Client: An arginine on one of the target's helices sits amid the starting interface. The target is a 2Fe-2S iron-sulfur cluster-binding protein from Flavobacteriaceae, possibly a single domain of it, and the binder is a nanobody.

Target sequence: MKKITIGESSFEFKKGTSMSDLYDFDTVIPFQCLKGRCGRCLVKTNYGDLGEITSKEKKLLKRLGFSIEEHRLLCQCTLEENSEVLPVLI

Starting binder: QVQLQESGGGLVQAGGSLRLSCAASGSTSAIDFIGWYRQAPGKQRELLASILFGILIRYADSVKDRFTISRDNAKNTVYLQINSLKPEDTAVYYCNSLIIREYAEFDDYWGQGTQVTVSS

Predicted starting complex, target first:
């Protein structure tokens, strides 16, 4: 089991679990990817391993003005190691 | 489909101000991101200011003290107030919008630009 911390809350999943599974949990991150629109799950990464970033995710993050070294679209992530993220959109 | 039209550019003396407008038409309710860019001759296009999901406003460090982005939803128009203009602000200013889709795909729309020329 690996842990994802989002602000003050923590959740445990098997290694490699898609972070889109957080949609049903009470988090501070507004997940709207199930409505067909990515981008609202934007987070700043503190530490961990959230899986590989695709060229599509990189391109979108850069067009939105964010560094791919510090930001991910959480709905595009997998939980590979214990990780911590902070919401960007409130 | 979104169409963007910039206006408000022109010739201005250093220290002056302009208000640029970006009028949007078409599928405007679907727009997730609006950004103002500029491109000077021989330079790369740079992002100056943006509004993401109507709530997150960001500025490039180079302009954050002098430029202000705002919008009027009733008119489907986004503004860039550009103050304390310097000759190095001379550029074509572009409005951009994105419609974000599934799997980090997006549709990309640009206006034709408005020229800002700052004389010394």
């Amino acid at each position: 089991m690996k842990k994802i911390t989002i602000g003050e809350s923590s959740f445990e999943f098997k290694k490699g679990t898609s972070m889109s599974d957080l949609y049903d949990f009470d988090t501070v991150i507004p997940f709207q990817c199930l409505k067909g629109r990515c981008g609202r799950c934007l987070v700043k990464t503190n530490y961990g391993d959230l899986g590989e970033i695709t060229s599509k995710e990189k391109k979108l993050l850069k067009r939105l003005g964010f560094s791919i070294e510090e930001h991910r679209l959480l709905c595009q992530c997998t939980l590979e190691e214990n990780s911590e993220v902070l919401p960007v959109l409130i | 489909q979104v169409q963007l039209q910039e206006s408000g550019g022109g010739l201005v003396q250093a220290g002056g101000s302009l208000r640029l407008s970006c009028a949007a038409s078409g599928s405007t309710s679907a727009i997730d991101f609006i950004g103002w860019y500029r491109q000077a001759p021989g330079k790369q296009r740079e992002l100056l200011a943006s509004i993401l999901f109507g709530i997150l406003i960001r500025y490039a460090d180079s302009v954050k003290d002098r430029f202000t982005i705002s919008r009027d939803n009733a008119k489907n128009t986004v503004y860039l107030q550009i103050n304390s203009l310097k000759p190095e602000d001379t550029a074509v200013y572009y409005c951009n919008s994105l419609i974000i889709r599934e799997y980090a795909e997006f549709d990309d729309y640009w206006g034709q630009g408005t020229q800002v020329t700052v004389s010394s």

What surrounds that arginine?

Consultant: Every structure and outcome here is a prediction, with no measured affinity behind it. Numbering is sequential along each chain, without an antibody scheme.

The arginine is the target's Arg63, met by Asn96, Leu98, Phe106 and Asp108 of the binder's CDR3 loop. Binder Phe33 in CDR1 rests against neighbouring target Leu64, while CDR2 covers target Phe66 and Leu89.

Client: As a first step, say what p.Glu102Gly does to the interaction.

Consultant: Nothing notable; the predicted interaction holds. In CDR3, Glu102 lies against target Gly36 and shares a backbone hydrogen bond with it, whereas glycine only grazes target Arg37. Binder Glu105 loses its salt bridge to target Lys56, but framework Tyr37 gains a hydrogen bond to target Arg63, so the changes may cancel. We keep the starting design.

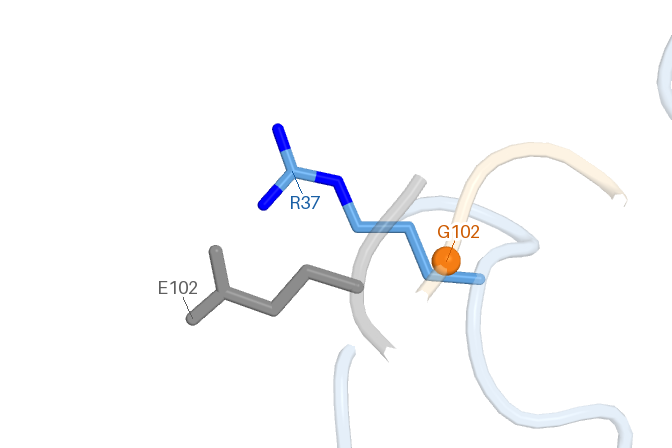
Close-up of p.Glu102Gly near target Arg37, with the old side chain gray, the new one orange and target residues blue. Dashes in these pictures mark polar contacts in a single prediction; the text follows the consensus of the predictions, so the two can differ.

Client: Is binding lost with p.Phe33Trp + p.Leu56Tyr?

Consultant: No, a gain is predicted. Trp33 keeps phenylalanine's contact with target Leu64 and adds a hydrogen bond to its backbone. In CDR2, Leu56 touches target Leu89, whereas Tyr56 spreads across Leu42, Phe66, His71 and Val88 and hydrogen-bonds to His71. The binder's Tyr37 bond to Arg63 appears here too.

Both new rings combine a broad surface with a hydrogen-bond donor, which plausibly suits a greasy patch with polar edges, though neither can be credited alone. This becomes the best design so far, and we carry both substitutions forward.

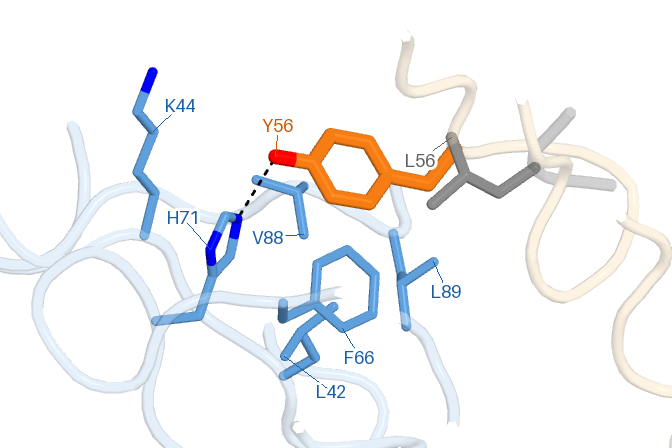
Close-up of p.Leu56Tyr with target Leu42, Phe66, His71, Val88 and Leu89.

Client: Determine whether binding rises after p.Asp32Asn + p.Leu98Tyr + p.Glu102Tyr.

Consultant: No, predicted binding falls sharply. In the best design so far, Asp32 of CDR1 grazes target Arg40, Leu98 leans on Arg63, and Glu102 now rests on Arg37. The variant has no reliable placement, so its contacts are unknown. Removing two acids near target arginines could hurt, as could the added bulk.

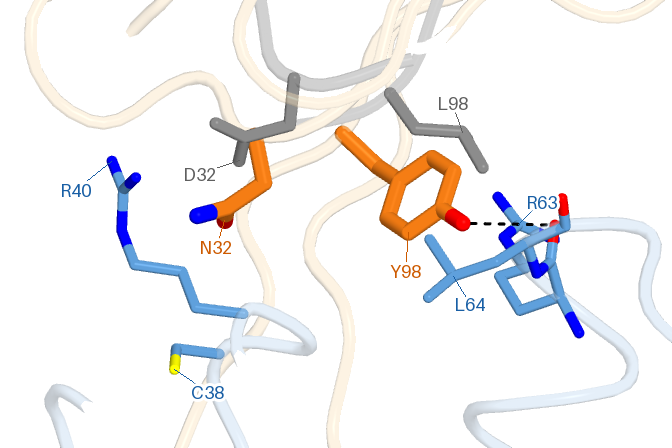
Close-up of p.Leu98Tyr and p.Asp32Asn with target Cys38, Arg40, Arg63 and Leu64.

Client: Gain, loss or no change from p.Phe53Glu + p.Ile55Val + p.Ile100Leu?

Consultant: A large predicted loss. Phe53 of CDR2 covers target Gly39, Arg40 and Leu89, while glutamate touches Cys38 instead. Val55 retains isoleucine's contact with Leu89, but position 100 leaves target Cys38, Leu60 and Leu64 for Arg37 and Lys56. The binder shifts, and Trp33 loses hold of Leu64. Swapping a ring for a charge is a plausible cause, though this step cannot separate the substitutions.

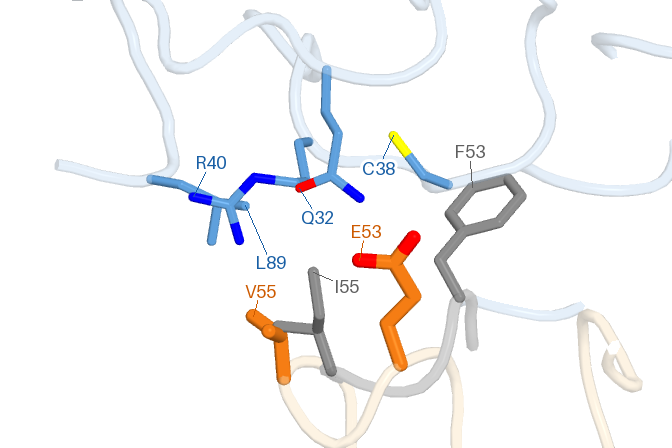
Close-up of p.Phe53Glu and p.Ile55Val with target Gln32, Cys38, Arg40 and Leu89.

Client: Could you tell me how binding shifts, if at all, with p.Leu98Tyr alone?

Consultant: It shifts far downward in the prediction. Tyrosine keeps leucine's contact with target Arg63, bonds to its backbone and reaches Leu64. However, binder Trp33 loses Leu64, and binder Tyr37 loses its bond to Arg63. The larger ring seems to displace useful neighbours, and it may also account for the earlier loss involving Tyr98.

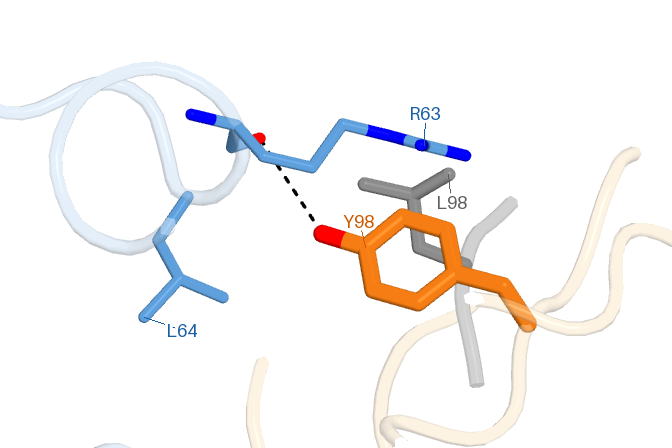
Close-up of p.Leu98Tyr with target Arg63 and Leu64.

Client: What does p.Asp32Glu + p.Ser50Thr do to the interaction?

Consultant: It is predicted to loosen it greatly. Asp32 only brushes target Arg40, as Ser50 of CDR2 does Leu64. Each grows by just one carbon, yet no dependable pose emerges. Such light contacts don't explain the result.

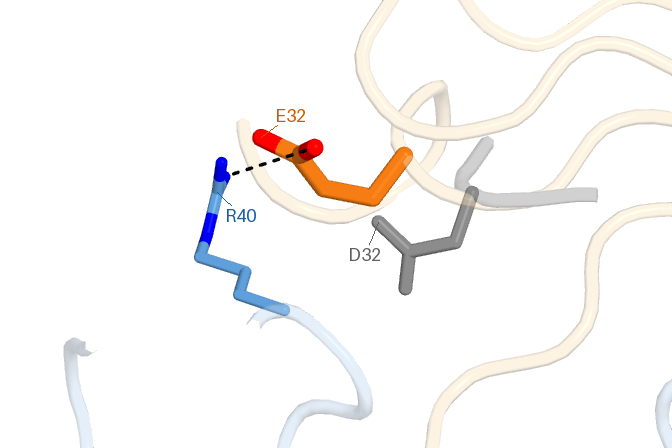
Close-up of p.Asp32Glu with target Arg40.

Client: Is binding lost with p.Phe53Asp?

Consultant: Yes, predicted binding declines steeply. Aspartate forms a salt bridge with target Arg40 but gives up the ring's packing against Gly39, Arg40 and Leu89. The binder moves, breaking the bonds made by its Trp33 and Tyr37. Together with the glutamate variant, this suggests that position 53 needs a broad surface more than a matching charge.

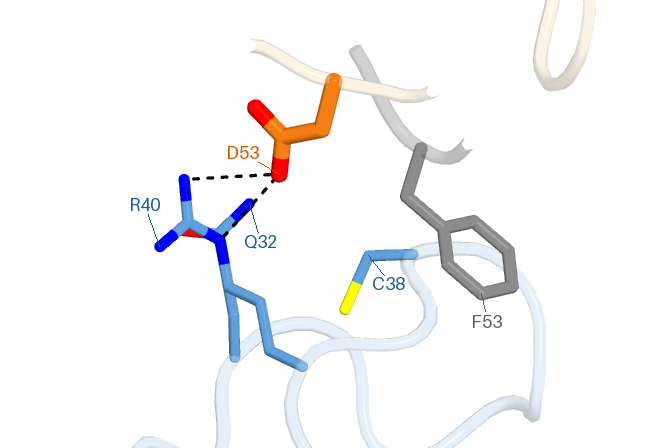
Close-up of p.Phe53Asp with target Gln32, Cys38 and Arg40.

Client: Does binding rise after p.Asn96Arg + p.Asp108Leu?

Consultant: No, it is expected to fall a long way. Asn96 hydrogen-bonds to target Arg63, and Asp108 forms a salt bridge with it. The variant cannot be placed with confidence. It probably suffers from bringing a positive charge toward that arginine while removing a negative one, though the separate effects are unknown.

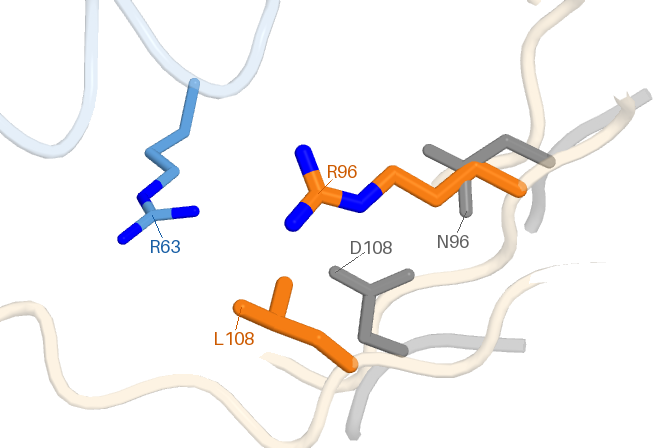
Close-up of p.Asn96Arg and p.Asp108Leu with target Arg63.

Client: Gain, loss or no change from p.Asp32Ser + p.Ser50Leu + p.Tyr103Leu?

Consultant: A heavy loss, as modelled. Besides altering the light contacts at binder positions 32 and 50, this removes a CDR3 ring that lies against target Lys56. Leucine might crowd position 50, but with no trustworthy pose the cause stays open.

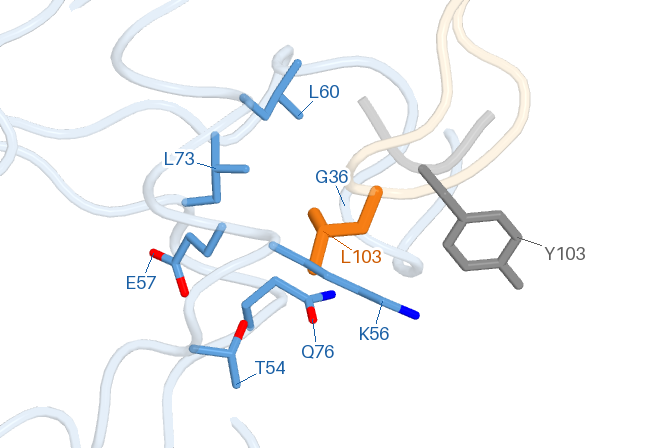
Close-up of p.Tyr103Leu with target residues including Gly36, Lys56, Glu57 and Leu60.

Client: How does binding shift, if at all, with p.Asn96Asp + p.Leu98Tyr + p.Ile100Trp?

Consultant: The prediction shifts far downward. Asn96 and Leu98 both meet target Arg63, and Ile100 nestles against Cys38, Leu60 and Leu64. The new contacts are too uncertain to read. Aspartate might suit an arginine, but Tyr98 is already costly alone, so we learn little about Asp96 or Trp100.

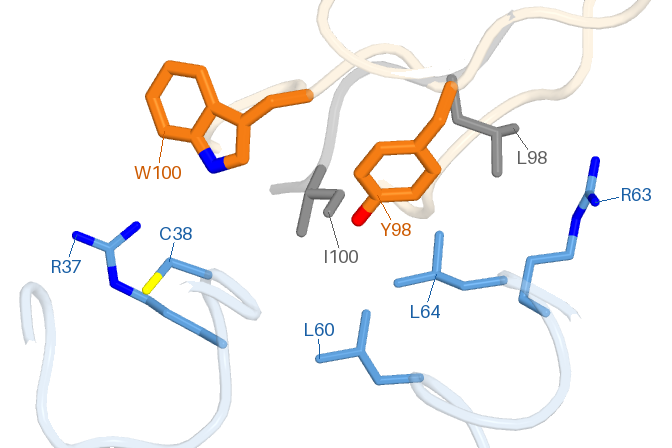
Close-up of p.Ile100Trp and p.Leu98Tyr with target Arg37, Cys38, Leu60, Arg63 and Leu64.

Client: Say what p.Leu52Met does to the interaction.

Consultant: It loosens the predicted interaction severely. Leu52 of CDR2 sits against target Leu64 and Phe66, and methionine leaves the binder without a convincing position. Both residues are hydrophobic, so leucine's compact, branched shape may be what matters.

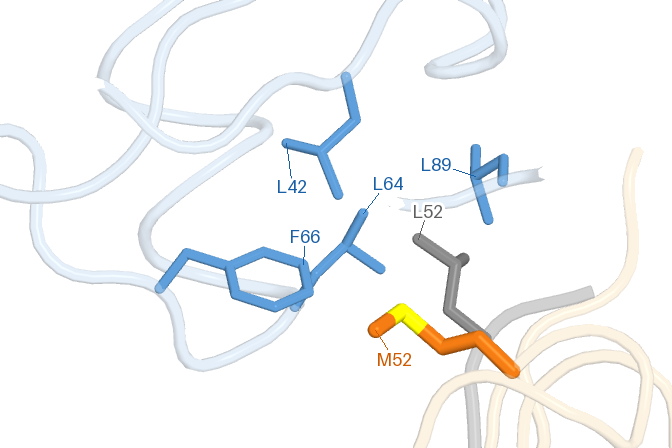
Close-up of p.Leu52Met with target Leu42, Leu64, Phe66 and Leu89.

Client: Is binding lost with p.Leu98Met + p.Phe106Ile?

Consultant: Yes, a large decline is predicted. Leu98 lies along target Arg63, and Phe106 covers Leu60 and Arg63. Both replacements stay hydrophobic but reshape the surface facing that helix. No reliable complex results, and this step cannot tell us which is responsible.

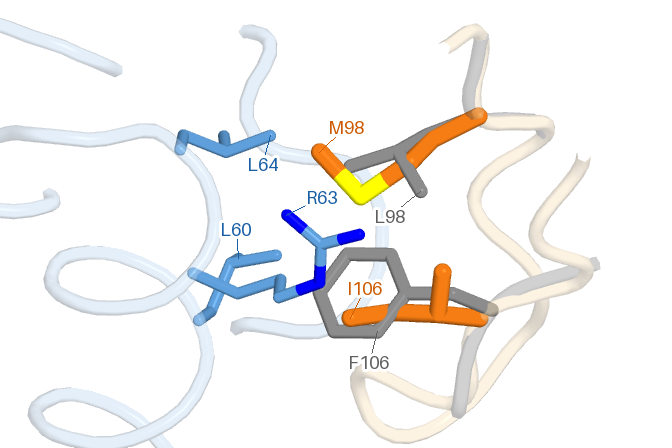
Close-up of p.Phe106Ile and p.Leu98Met with target Leu60, Arg63 and Leu64.

Client: Determine whether binding rises after p.Arg101Trp.

Consultant: No, predicted binding falls, though less drastically. Arginine and tryptophan alike only skim target Arg37 from this CDR3 position. Neighbouring Ile100 loses its contact with target Cys38, so the ring may disturb the loop while adding no packing of its own.

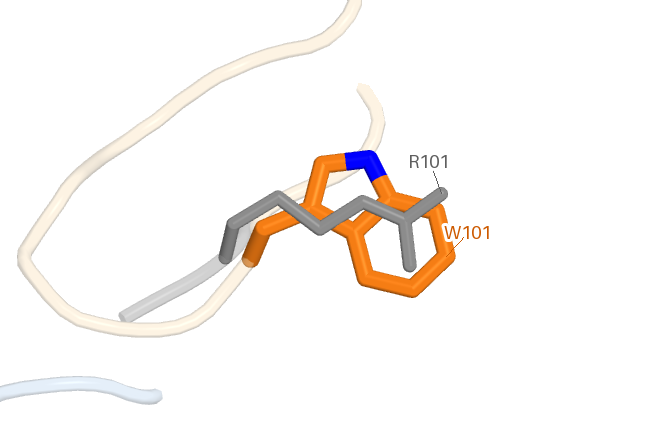
Close-up of p.Arg101Trp, with no target residue near enough to be drawn.

Client: Gain, loss or no change from p.Trp33Phe + p.Glu102Ser + p.Phe106Tyr?

Consultant: A large computed loss, with the pose left uncertain. Phe33 cannot make tryptophan's side-chain hydrogen bond to target Leu64. Serine removes an acid beside target Arg37, and Tyr106 adds a hydroxyl to a ring facing Leu60 and Arg63. That fits a useful role for Trp33 without isolating it.

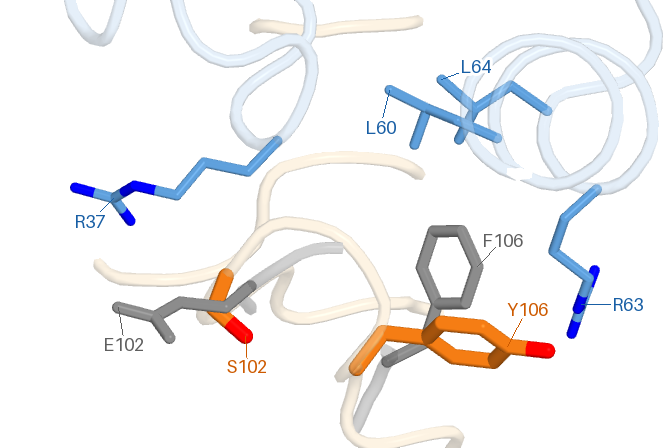
Close-up of p.Phe106Tyr and p.Glu102Ser with target Arg37, Leu60, Arg63 and Leu64.

Client: Could you tell me how binding shifts, if at all, with p.Arg58Tyr?

Consultant: It shifts steeply downward in the prediction. Arg58 of CDR2 lies against target Phe66 and forms a salt bridge with Glu70, despite the like charge of nearby Lys44. Tyrosine yields no credible pose. The salt bridge and flexible reach may outweigh that repulsion.

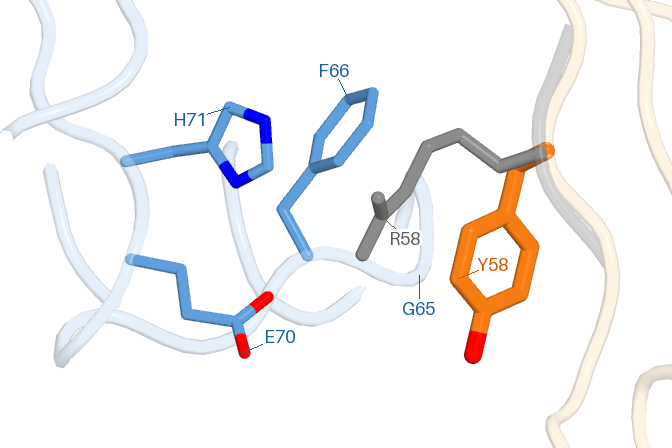
Close-up of p.Arg58Tyr with target Gly65, Phe66, Glu70 and His71.

Client: Say what p.Phe53Tyr does to the interaction.

Consultant: It tightens the predicted interaction. The ring still lies against target Arg40 and Leu89, and although the Gly39 contact goes, tyrosine hydrogen-bonds to the backbone of Cys38. Binder Leu52 also reaches Leu89, while Ile100 lets go of Leu60. Unlike the acids, tyrosine adds a polar contact while keeping the ring, which likely explains the gain. With Tyr53, we have a new best design so far.

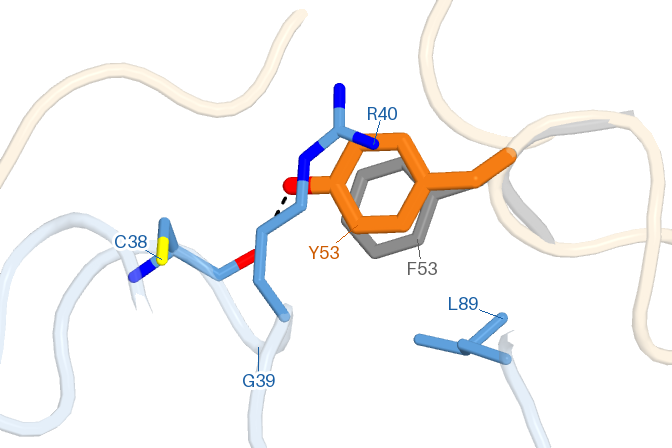
Close-up of p.Phe53Tyr with target Cys38, Gly39, Arg40 and Leu89.

Client: Is binding lost with p.Ala30Asn + p.Ile55Val + p.Phe106Ile?

Consultant: No, a gain is predicted, and all three carry forward. Position 30 in CDR1 makes no steady contact before or after. Val55 keeps isoleucine's contact with target Leu89, and Ile106 merely brushes Leu60 where phenylalanine covered Leu60 and Arg63. These contacts don't explain the improvement. Val55 and Ile106 are evidently tolerated here, which casts suspicion on their companions in the earlier losses, although the background differs.

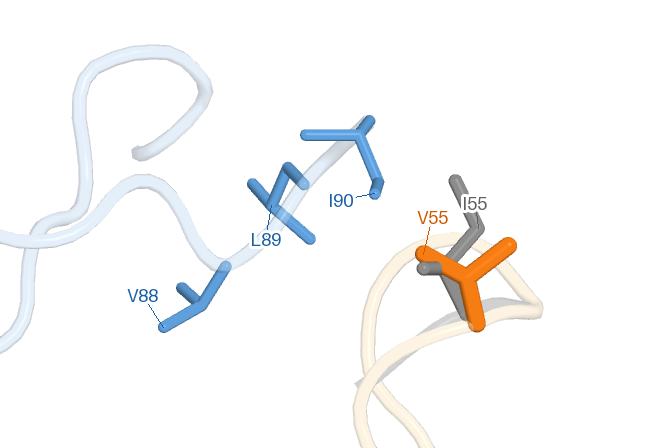
Close-up of p.Ile55Val with target Val88, Leu89 and Ile90.

Client: Which design is best overall?

Consultant: That last one, carrying p.Ala30Asn + p.Phe33Trp + p.Phe53Tyr + p.Ile55Val + p.Leu56Tyr + p.Phe106Ile. It is predicted to bind far better than the start, with a confidently modelled interface.

Final binder: QVQLQESGGGLVQAGGSLRLSCAASGSTSNIDWIGWYRQAPGKQRELLASILYGVYIRYADSVKDRFTISRDNAKNTVYLQINSLKPEDTAVYYCNSLIIREYAEIDDYWGQGTQVTVSS

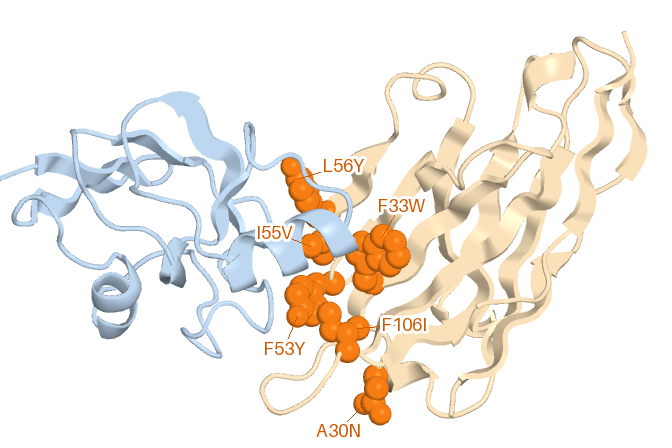
The whole final complex, with the target pale blue, the binder pale orange and side chains that differ from the start as orange spheres.

Client: What does this target want from a binder?

Consultant: The predictions favor aromatic rings that both pack and hydrogen-bond: binder Trp33 at target Leu64, Tyr53 between Cys38, Arg40 and Leu89, and Tyr56 around Phe66 and His71. They favor branched hydrophobic residues alongside, especially leucine at binder positions 52 and 98, with Ile100 against target Cys38 and Leu64. In the model, target Arg63 takes polar partners from binder Tyr37, Asn96 and Asp108, while target Glu70 pairs with binder Arg58.

They disfavor an acid at binder position 53, methionine at 52, tyrosine at 58 or 98, tryptophan at 101, and replacing Arg63's partners with positive and greasy residues together. A new hydrogen bond or salt bridge appears to pay only when the surrounding packing survives.